# Shaping a minibinder for the molybdopterin synthase catalytic subunit

The binder covers a patch of the bacterial molybdopterin synthase catalytic subunit where helices, strands and loops meet, mixing nonpolar side chains with charged ones. All structures and binding effects here are predicted by computation, not measured in experiments.

Target sequence: MLHAKIIDIEKNKIKTSEAEAFIKSSTYGASIIFTGNVRNINENKEVIGIAYDSHDELVLKSFEEIYKETTEKLKIIDKAVFIEHIKGYVGLGETSIIIAVACKHRDEAYVLSRYIIEEIKKRSPIWKKEHYKNDESEWLKGNPIKK

Starting binder, 77 residues: QSERERLRRELQKIFEEAREKARKKGLDSEELEQALESFKRKLESMDGESIEEKVEQFRNFAKLYIDLLEEKRRARQ

Predicted complex (target, then binder):
């Protein structure tokens, strides 16, 4: 069972409670919720936010292909997988991706969660531009530029 | 600069390989070429990722797009 969506930040946000509800079942003995969040430091630069863009149709196709591989290659049959990724600007400390999984047993849940995040990073056409505190022009230090 | 030119060359190579692969499969190359050109320009303008990461992303994009075109063709049969 798969839920996969690209969330336009101007219209909606990632809600962890929706992921929890989707993967909840008495048939699942283990669940893992992964969230990717915007950190304040990257490569010794102070990050203030990240703008995400994507080819939505191909991203959703990649999520479906990764999901099928968890059945066909990893042999994990009875599962629930909830994947959402933000499109747009994500501020410091805010969530850009959620991957929630549920399986019968914990070993399968860890394998499932790890496989999905690693394959998304390699294959899904999602791209980002990090915004740093001091990337604004030197104009702000001398004579502020009016908008 | 030489890194930006290396990136451009690597992405162009993948572009041409994907175009030829689609042609051999009888797929609509104009739609594919427009999508590839658009994503190539985005990758060339991005910061914060290595050339190797961008090349891998473009290769996977091309594969996904060709697979999508094949699925659309099969759905019409």
């Amino acid at each position: 069972m798969l839920h996969a969506k690209i969330i336009d930040i101007e219209k909606n946000k990632i809600k962890t409670s929706e992921a929890e509800a989707f993967i909840k079942s008495s048939t699942y003995g283990a669940s893992i919720i992964f969230t990717g969040n915007v950190r304040n430091i990257n490569e010794n630069k102070e990050v203030i936010g990240i703008a995400y863009d994507s080819h939505d149709e191909l991203v959703l196709k990649s999520f479906e292909e990764i999901y099928k591989e968890t059945t066909e290659k990893l042999k994990i049959i009875d599962k629930a997988v909830f994947i959402e990724h933000i499109k747009g600007y994500v501020g410091l400390g805010e969530t850009s991706i959620i991957i929630a999984v549920a399986c019968k047993h914990r070993d399968e849940a860890y394998v499932l969660s790890r496989y999905i995040i690693e394959e998304i990073k390699k294959r899904s056409p999602i791209w980002k531009k990090e915004h740093y505190k001091n990337d604004e022009s030197e104009w702000l230090k001398g004579n502020p530029i009016k908008k | 600069q030489s890194e930006r030119e290396r990136l451009r060359r690597e992405l162009q190579k993948i572009f041409e390989e994907a175009r030829e692969k689609a042609r051999k499969k009888g797929l609509d190359s104009e739609e594919l070429e427009q999508a590839l050109e658009s994503f190539k320009r985005k990758l060339e303008s991005m910061d914060g990722e290595s050339i190797e990461e961008k090349v891998e992303q473009f290769r996977n994009f091309a594969k996904l797009y060709i697979d999508l075109l094949e699925e659309k063709r099969r759905a019409r049969q």

Each round alters the current lead, the best design so far, beginning with this starting binder. Target residues are labelled as such; all others belong to the binder.

## Round 1: Glu56Gln

Problem: Glu56, in helix 3, grazes target Lys122. What does a neutral glutamine do here?

Solution: Predicted binding is about the same, and the lead stays. Gln56 rests more fully against target Lys122, without evident benefit.

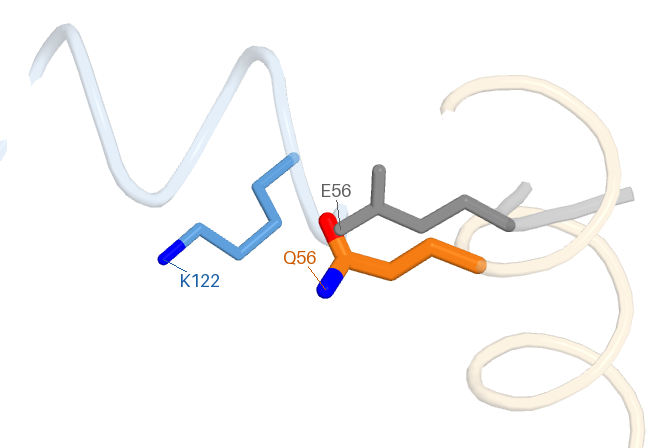
Glu56Gln beside target Lys122, with the old side chain gray, the new one orange and the target blue. In every panel, a dashed line is a polar contact in that particular model; the text follows the consensus of the predictions, so the two can differ.

## Round 2: Phe61Tyr and Asp67Met

Problem: In helix 3, Phe61 touches target His55, Leu58 and Pro125, while Asp67 lies near the like-charged target Glu65. How do tyrosine and methionine compare?

Solution: The pair is a comparable predicted binder and is dropped. Tyr61 keeps the same partners, and Met67 touches target Glu65. Glu71 now nears target Glu64, perhaps trading one repulsion for another.

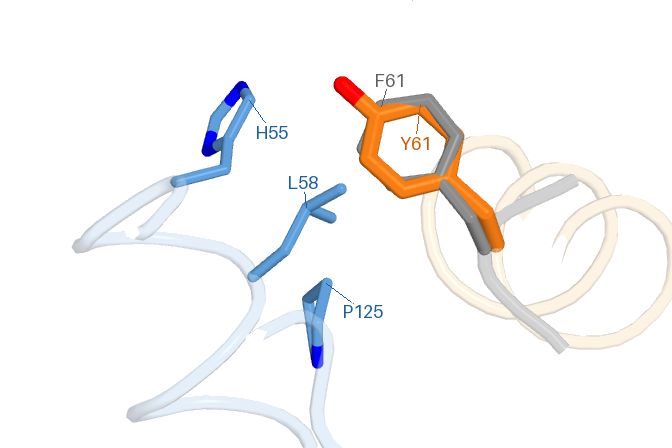
Phe61Tyr with target His55, Leu58 and Pro125.

## Round 3: Phe39Met and Met46Leu

Problem: Phe39 in helix 2 meets target Pro125 and Trp127; Met46, in the following loop, shares that tryptophan. What if they become methionine and leucine?

Solution: Predicted binding hardly moves, so neither is kept. Met39 retains only target Trp127, which Leu46 just brushes, suggesting some tolerance in this packing.

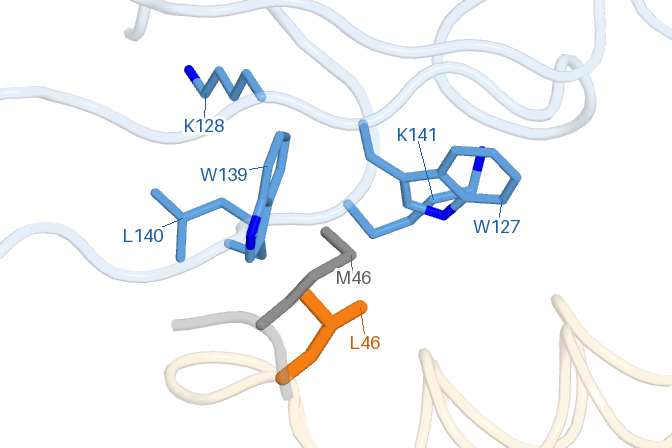
Met46Leu near target Trp127 and Lys128.

## Round 4: Met46Asp

Problem: Met46 leans on target Trp127. What happens with a short, acidic side chain?

Solution: The variant is a similar predicted binder, and the lead stands. Asp46 has no lasting target contact, so methionine's packing probably adds little.

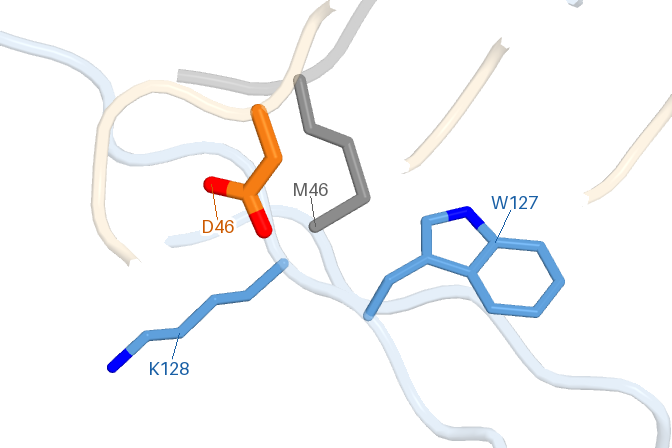
Met46Asp near target Trp127 and Lys128.

## Round 5: Lys42Arg

Problem: Lys42, in helix 2, forms a salt bridge with target Asp53 and lies against target Trp127. How does arginine fare?

Solution: Predicted binding is level, and lysine stays. Arg42 preserves both interactions, as might be expected of another long, positive side chain.

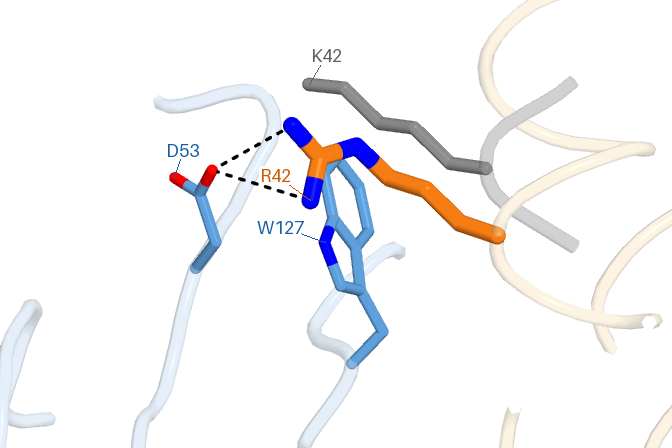
Lys42Arg with target Asp53 and Trp127.

## Round 6: Phe39Leu and Met46Gln

Problem: Phe39 touches target Pro125 and Trp127, and Met46 touches the latter. What do leucine and glutamine bring?

Solution: Together they make a better predicted binder, which becomes the current lead. The binder shifts: both residues contact target Trp127, and Leu39 reaches target His55, which Phe61 leaves. The new seating may explain the gain, but neither change can be credited alone.

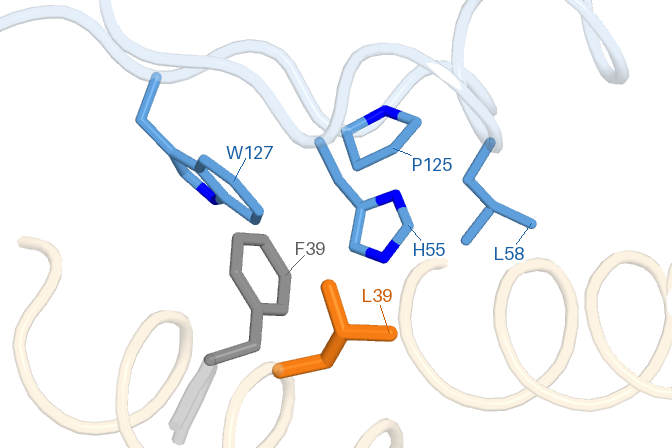
Phe39Leu among target His55, Leu58, Pro125 and Trp127.

## Round 7: Phe61Met and Leu64His

Problem: Phe61 now sits against target Pro125 and Trp127; its helix 3 neighbour Leu64 meets target Leu58, Lys61, Ser62 and Glu65. What if they become methionine and histidine?

Solution: This is a far poorer predicted binder and is discarded. No reliable binding arrangement emerges. Losing a ring and adding polarity may disrupt the central packing, though the effects cannot be separated.

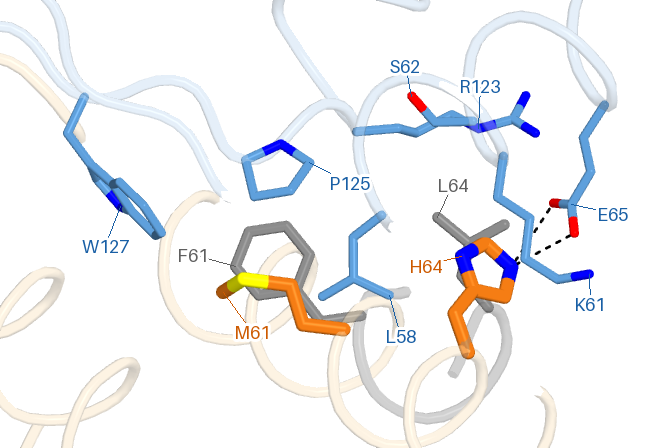
Phe61Met and Leu64His near target Leu58, Ser62, Pro125 and Trp127.

## Round 8: Lys42Tyr

Problem: Lys42 pairs with target Asp53 and touches target Trp127. How does an uncharged aromatic compare?

Solution: A much poorer predicted binder results, so lysine remains. In a shifted complex, Tyr42 touches target Trp127 and Ile145 and hydrogen-bonds to the backbone of target Lys128. These contacts apparently cannot offset the lost salt bridge and the packing lost by Leu39 and Gln46.

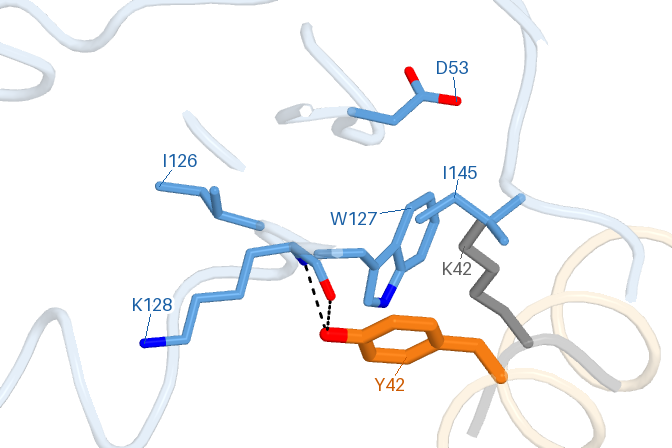
Lys42Tyr with target Asp53, Trp127, Lys128 and Ile145.

## Round 9: Phe61Ile

Problem: Phe61 contacts target Pro125 and Trp127. What does branched isoleucine do there?

Solution: It gives a poorer predicted binder and is not kept. Ile61 holds target Pro125 but loses target Trp127. Although Gln57 and Asn60 gain hydrogen bonds to the target backbone, a flat ring seems to fit this space better.

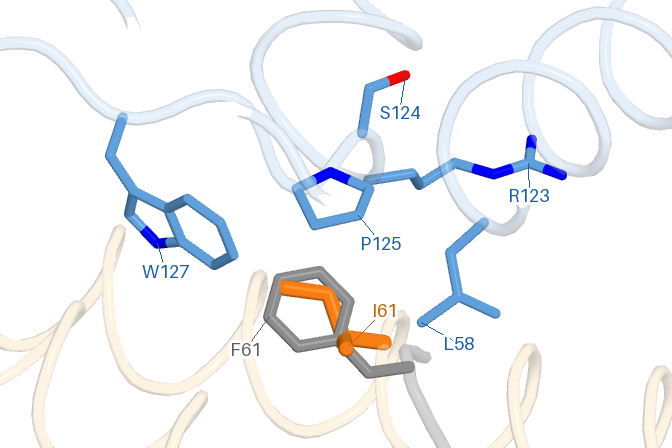
Phe61Ile near target Ser124, Pro125 and Trp127.

## Round 10: Lys42Asp

Problem: Lys42 bridges to target Asp53 alongside target Trp127. What follows from reversing its charge?

Solution: The variant is a far poorer predicted binder, leaving the lead unchanged. It cannot be placed with confidence, plausibly because repulsion from target Asp53 replaces attraction.

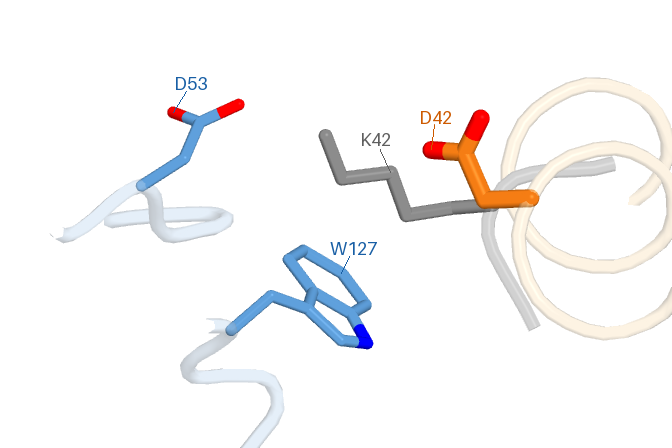
Lys42Asp, overlaid on the earlier design's pose, with target Asp53 and Trp127.

## Round 11: Phe61Asp

Problem: Phe61 lies against target Pro125 and Trp127. How does aspartate fare?

Solution: Aspartate makes a much poorer predicted binder and is dropped. The complex is uncertain; a small, charged group probably pays to shed water while replacing little of the ring's packing.

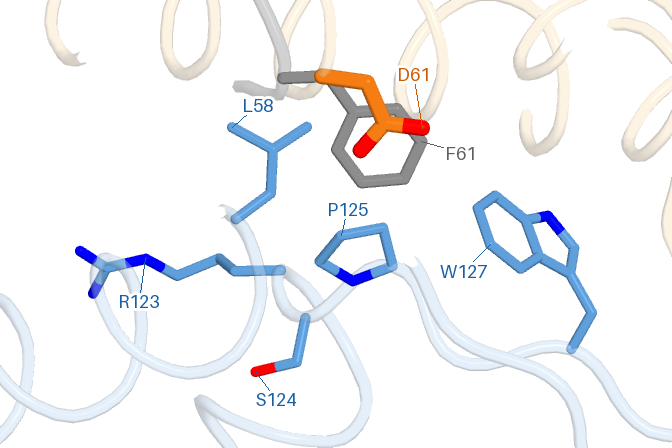
Phe61Asp near target Leu58, Pro125 and Trp127.

## Round 12: Phe61His

Problem: Phe61 rests on target Pro125 and Trp127. What about a smaller, polar ring?

Solution: This is a far better predicted binder and becomes the current lead. His61 keeps both partners, touches target Ser124 and hydrogen-bonds to its backbone. Leu43 now meets target Trp127, while Gln46 and Asp47 hydrogen-bond to the backbone of target Lys128. Histidine likely suits the site by combining flat packing with hydrogen bonding.

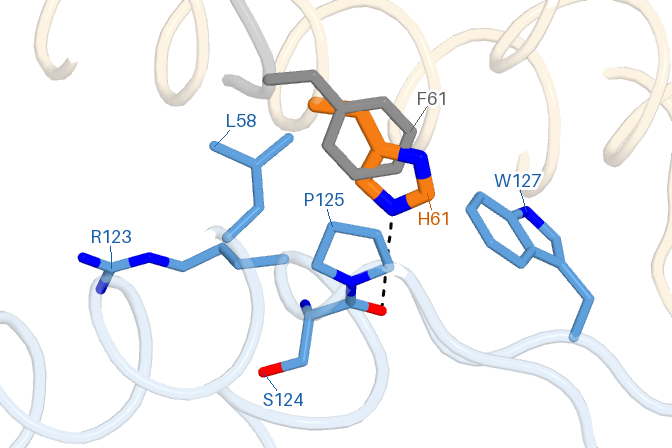
Phe61His with target Ser124, Pro125 and Trp127.

## Round 13: Tyr65Ile

Problem: Tyr65, in helix 3, covers target Leu58. How does isoleucine compare?

Solution: The result is a poorer predicted binder, so tyrosine stays. Ile65 still touches target Leu58, but Leu43 loses target Trp127, and Asp47 loses target Lys128 and Lys129. The larger ring may help seat distant parts of the binder.

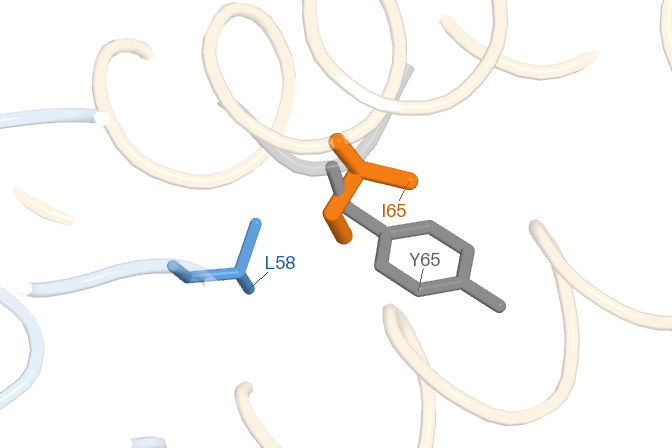
Tyr65Ile beside target Leu58.

## Round 14: Leu64Lys

Problem: Leu64 nestles against target Lys61, Ser62 and Pro125. What does a positive charge do here?

Solution: Lysine yields a far poorer predicted binder and is discarded. No dependable placement is found, perhaps because the charge would be partly buried near target Lys61.

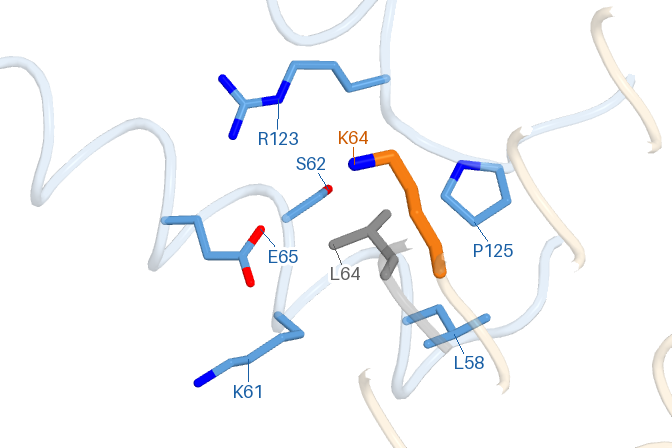
Leu64Lys among target Leu58, Lys61, Ser62 and Pro125.

## Round 15: Leu39Lys and Gln46Ile

Problem: Leu39 touches target Leu58 and Trp127; Gln46 touches that tryptophan and hydrogen-bonds to the backbone of target Lys128. What if they become lysine and isoleucine?

Solution: The pair is a much poorer predicted binder, and the lead stands. Its position on the target is unresolved. Charge in a nonpolar site, a lost hydrogen bond, or both could be responsible.

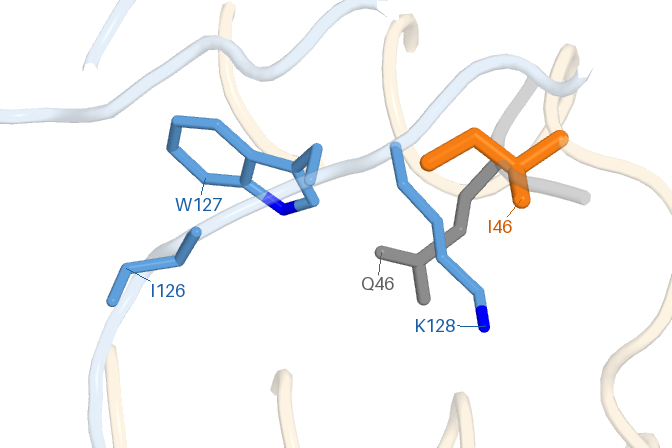
Gln46Ile, overlaid on the earlier design's pose, with target Ile126, Trp127 and Lys128.

## Round 16: Lys72Arg

Problem: Lys72, late in helix 3, forms a salt bridge with target Glu57. What does arginine change?

Solution: Predicted binding is much the same, and lysine is retained. Arg72 makes the same bridge, suggesting that either positive side chain serves.

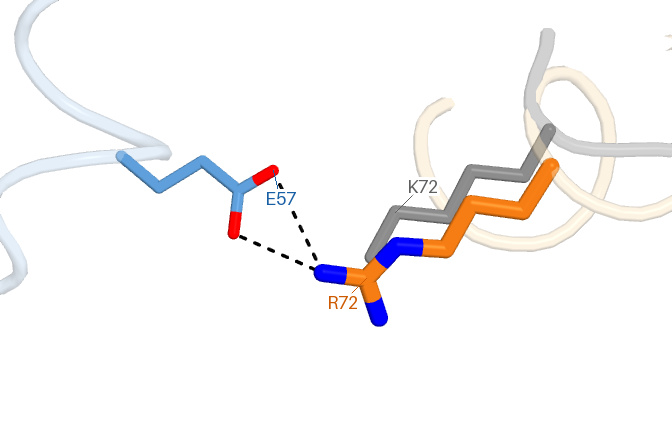
Lys72Arg beside target Glu57.

## Round 17: Leu43Thr

Problem: Leu43, in helix 2, leans against target Trp127. How does a smaller side chain with a hydroxyl fare?

Solution: Threonine gives a better predicted binder, now the current lead. Thr43 hydrogen-bonds to target Trp127, and Glu49 gains a salt bridge with target Lys128. These may outweigh the loss of Gln46's bond to target Lys128 and His61's packing against target Ser124.

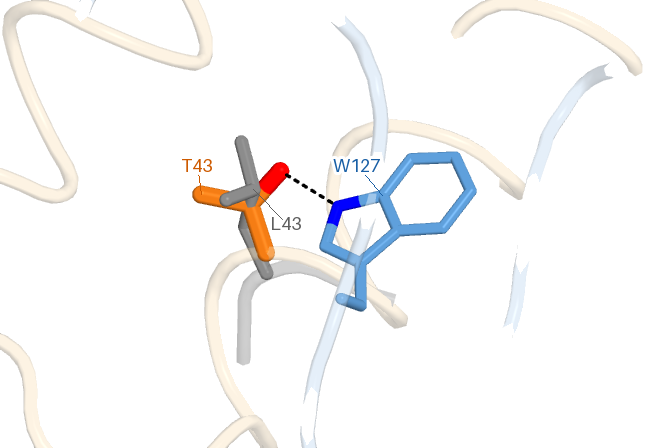
Leu43Thr beside target Trp127.

## Round 18: Leu39Phe

Problem: Leu39 contacts target Leu58 and Trp127. What happens when phenylalanine returns?

Solution: The two designs are comparable predicted binders, so leucine stays. Phe39 keeps both contacts and adds target His55; either nonpolar residue appears adequate in this setting.

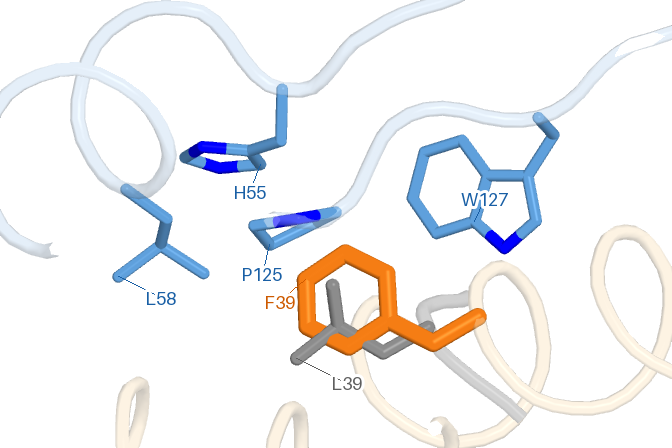
Leu39Phe among target His55, Leu58, Pro125 and Trp127.

## The resulting design

The best design is the lead from round 17, carrying Phe39Leu, Leu43Thr, Met46Gln and Phe61His. It is a far better predicted binder than the start.

Final sequence: QSERERLRRELQKIFEEAREKARKKGLDSEELEQALESLKRKTESQDGESIEEKVEQFRNHAKLYIDLLEEKRRARQ

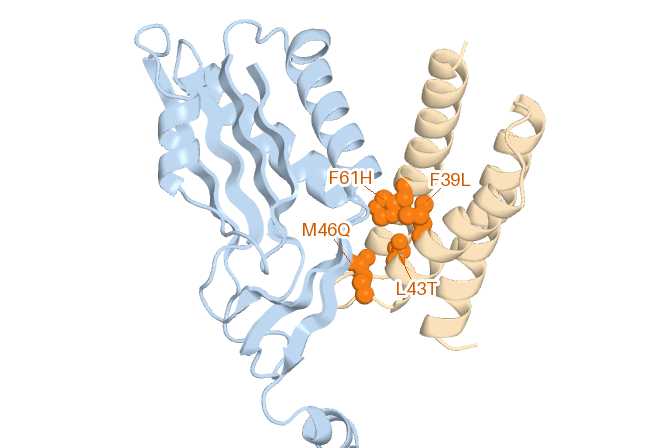
The final complex, with the target pale blue, the binder pale orange and side chains that differ from the start as orange spheres.

## What this target wants from a binder

The predictions favor packing around target Leu58, Pro125 and Trp127, supported by hydrogen bonds. At binder position 61 they prefer a ring, above all histidine, although its bond to target Ser124 is not evident in the final model. They also favor threonine at 43, leucine at 64, tyrosine over isoleucine at 65, and leucine or phenylalanine at 39. Glutamine is carried at 46, but its own contribution is never isolated.

Around this centre, the predictions favor lysine or arginine at 42, facing target Asp53, and accept either at 72, facing target Glu57. In the final model, Glu49 and Glu71 pair with target Lys128 and Lys61 respectively, and Asp47 bonds backbone to backbone with target Lys128.

The predictions argue against tyrosine or aspartate at 42, isoleucine or aspartate at 61, and lysine at 64. Phe61Met with Leu64His, and Leu39Lys with Gln46Ile, are disfavored as pairs.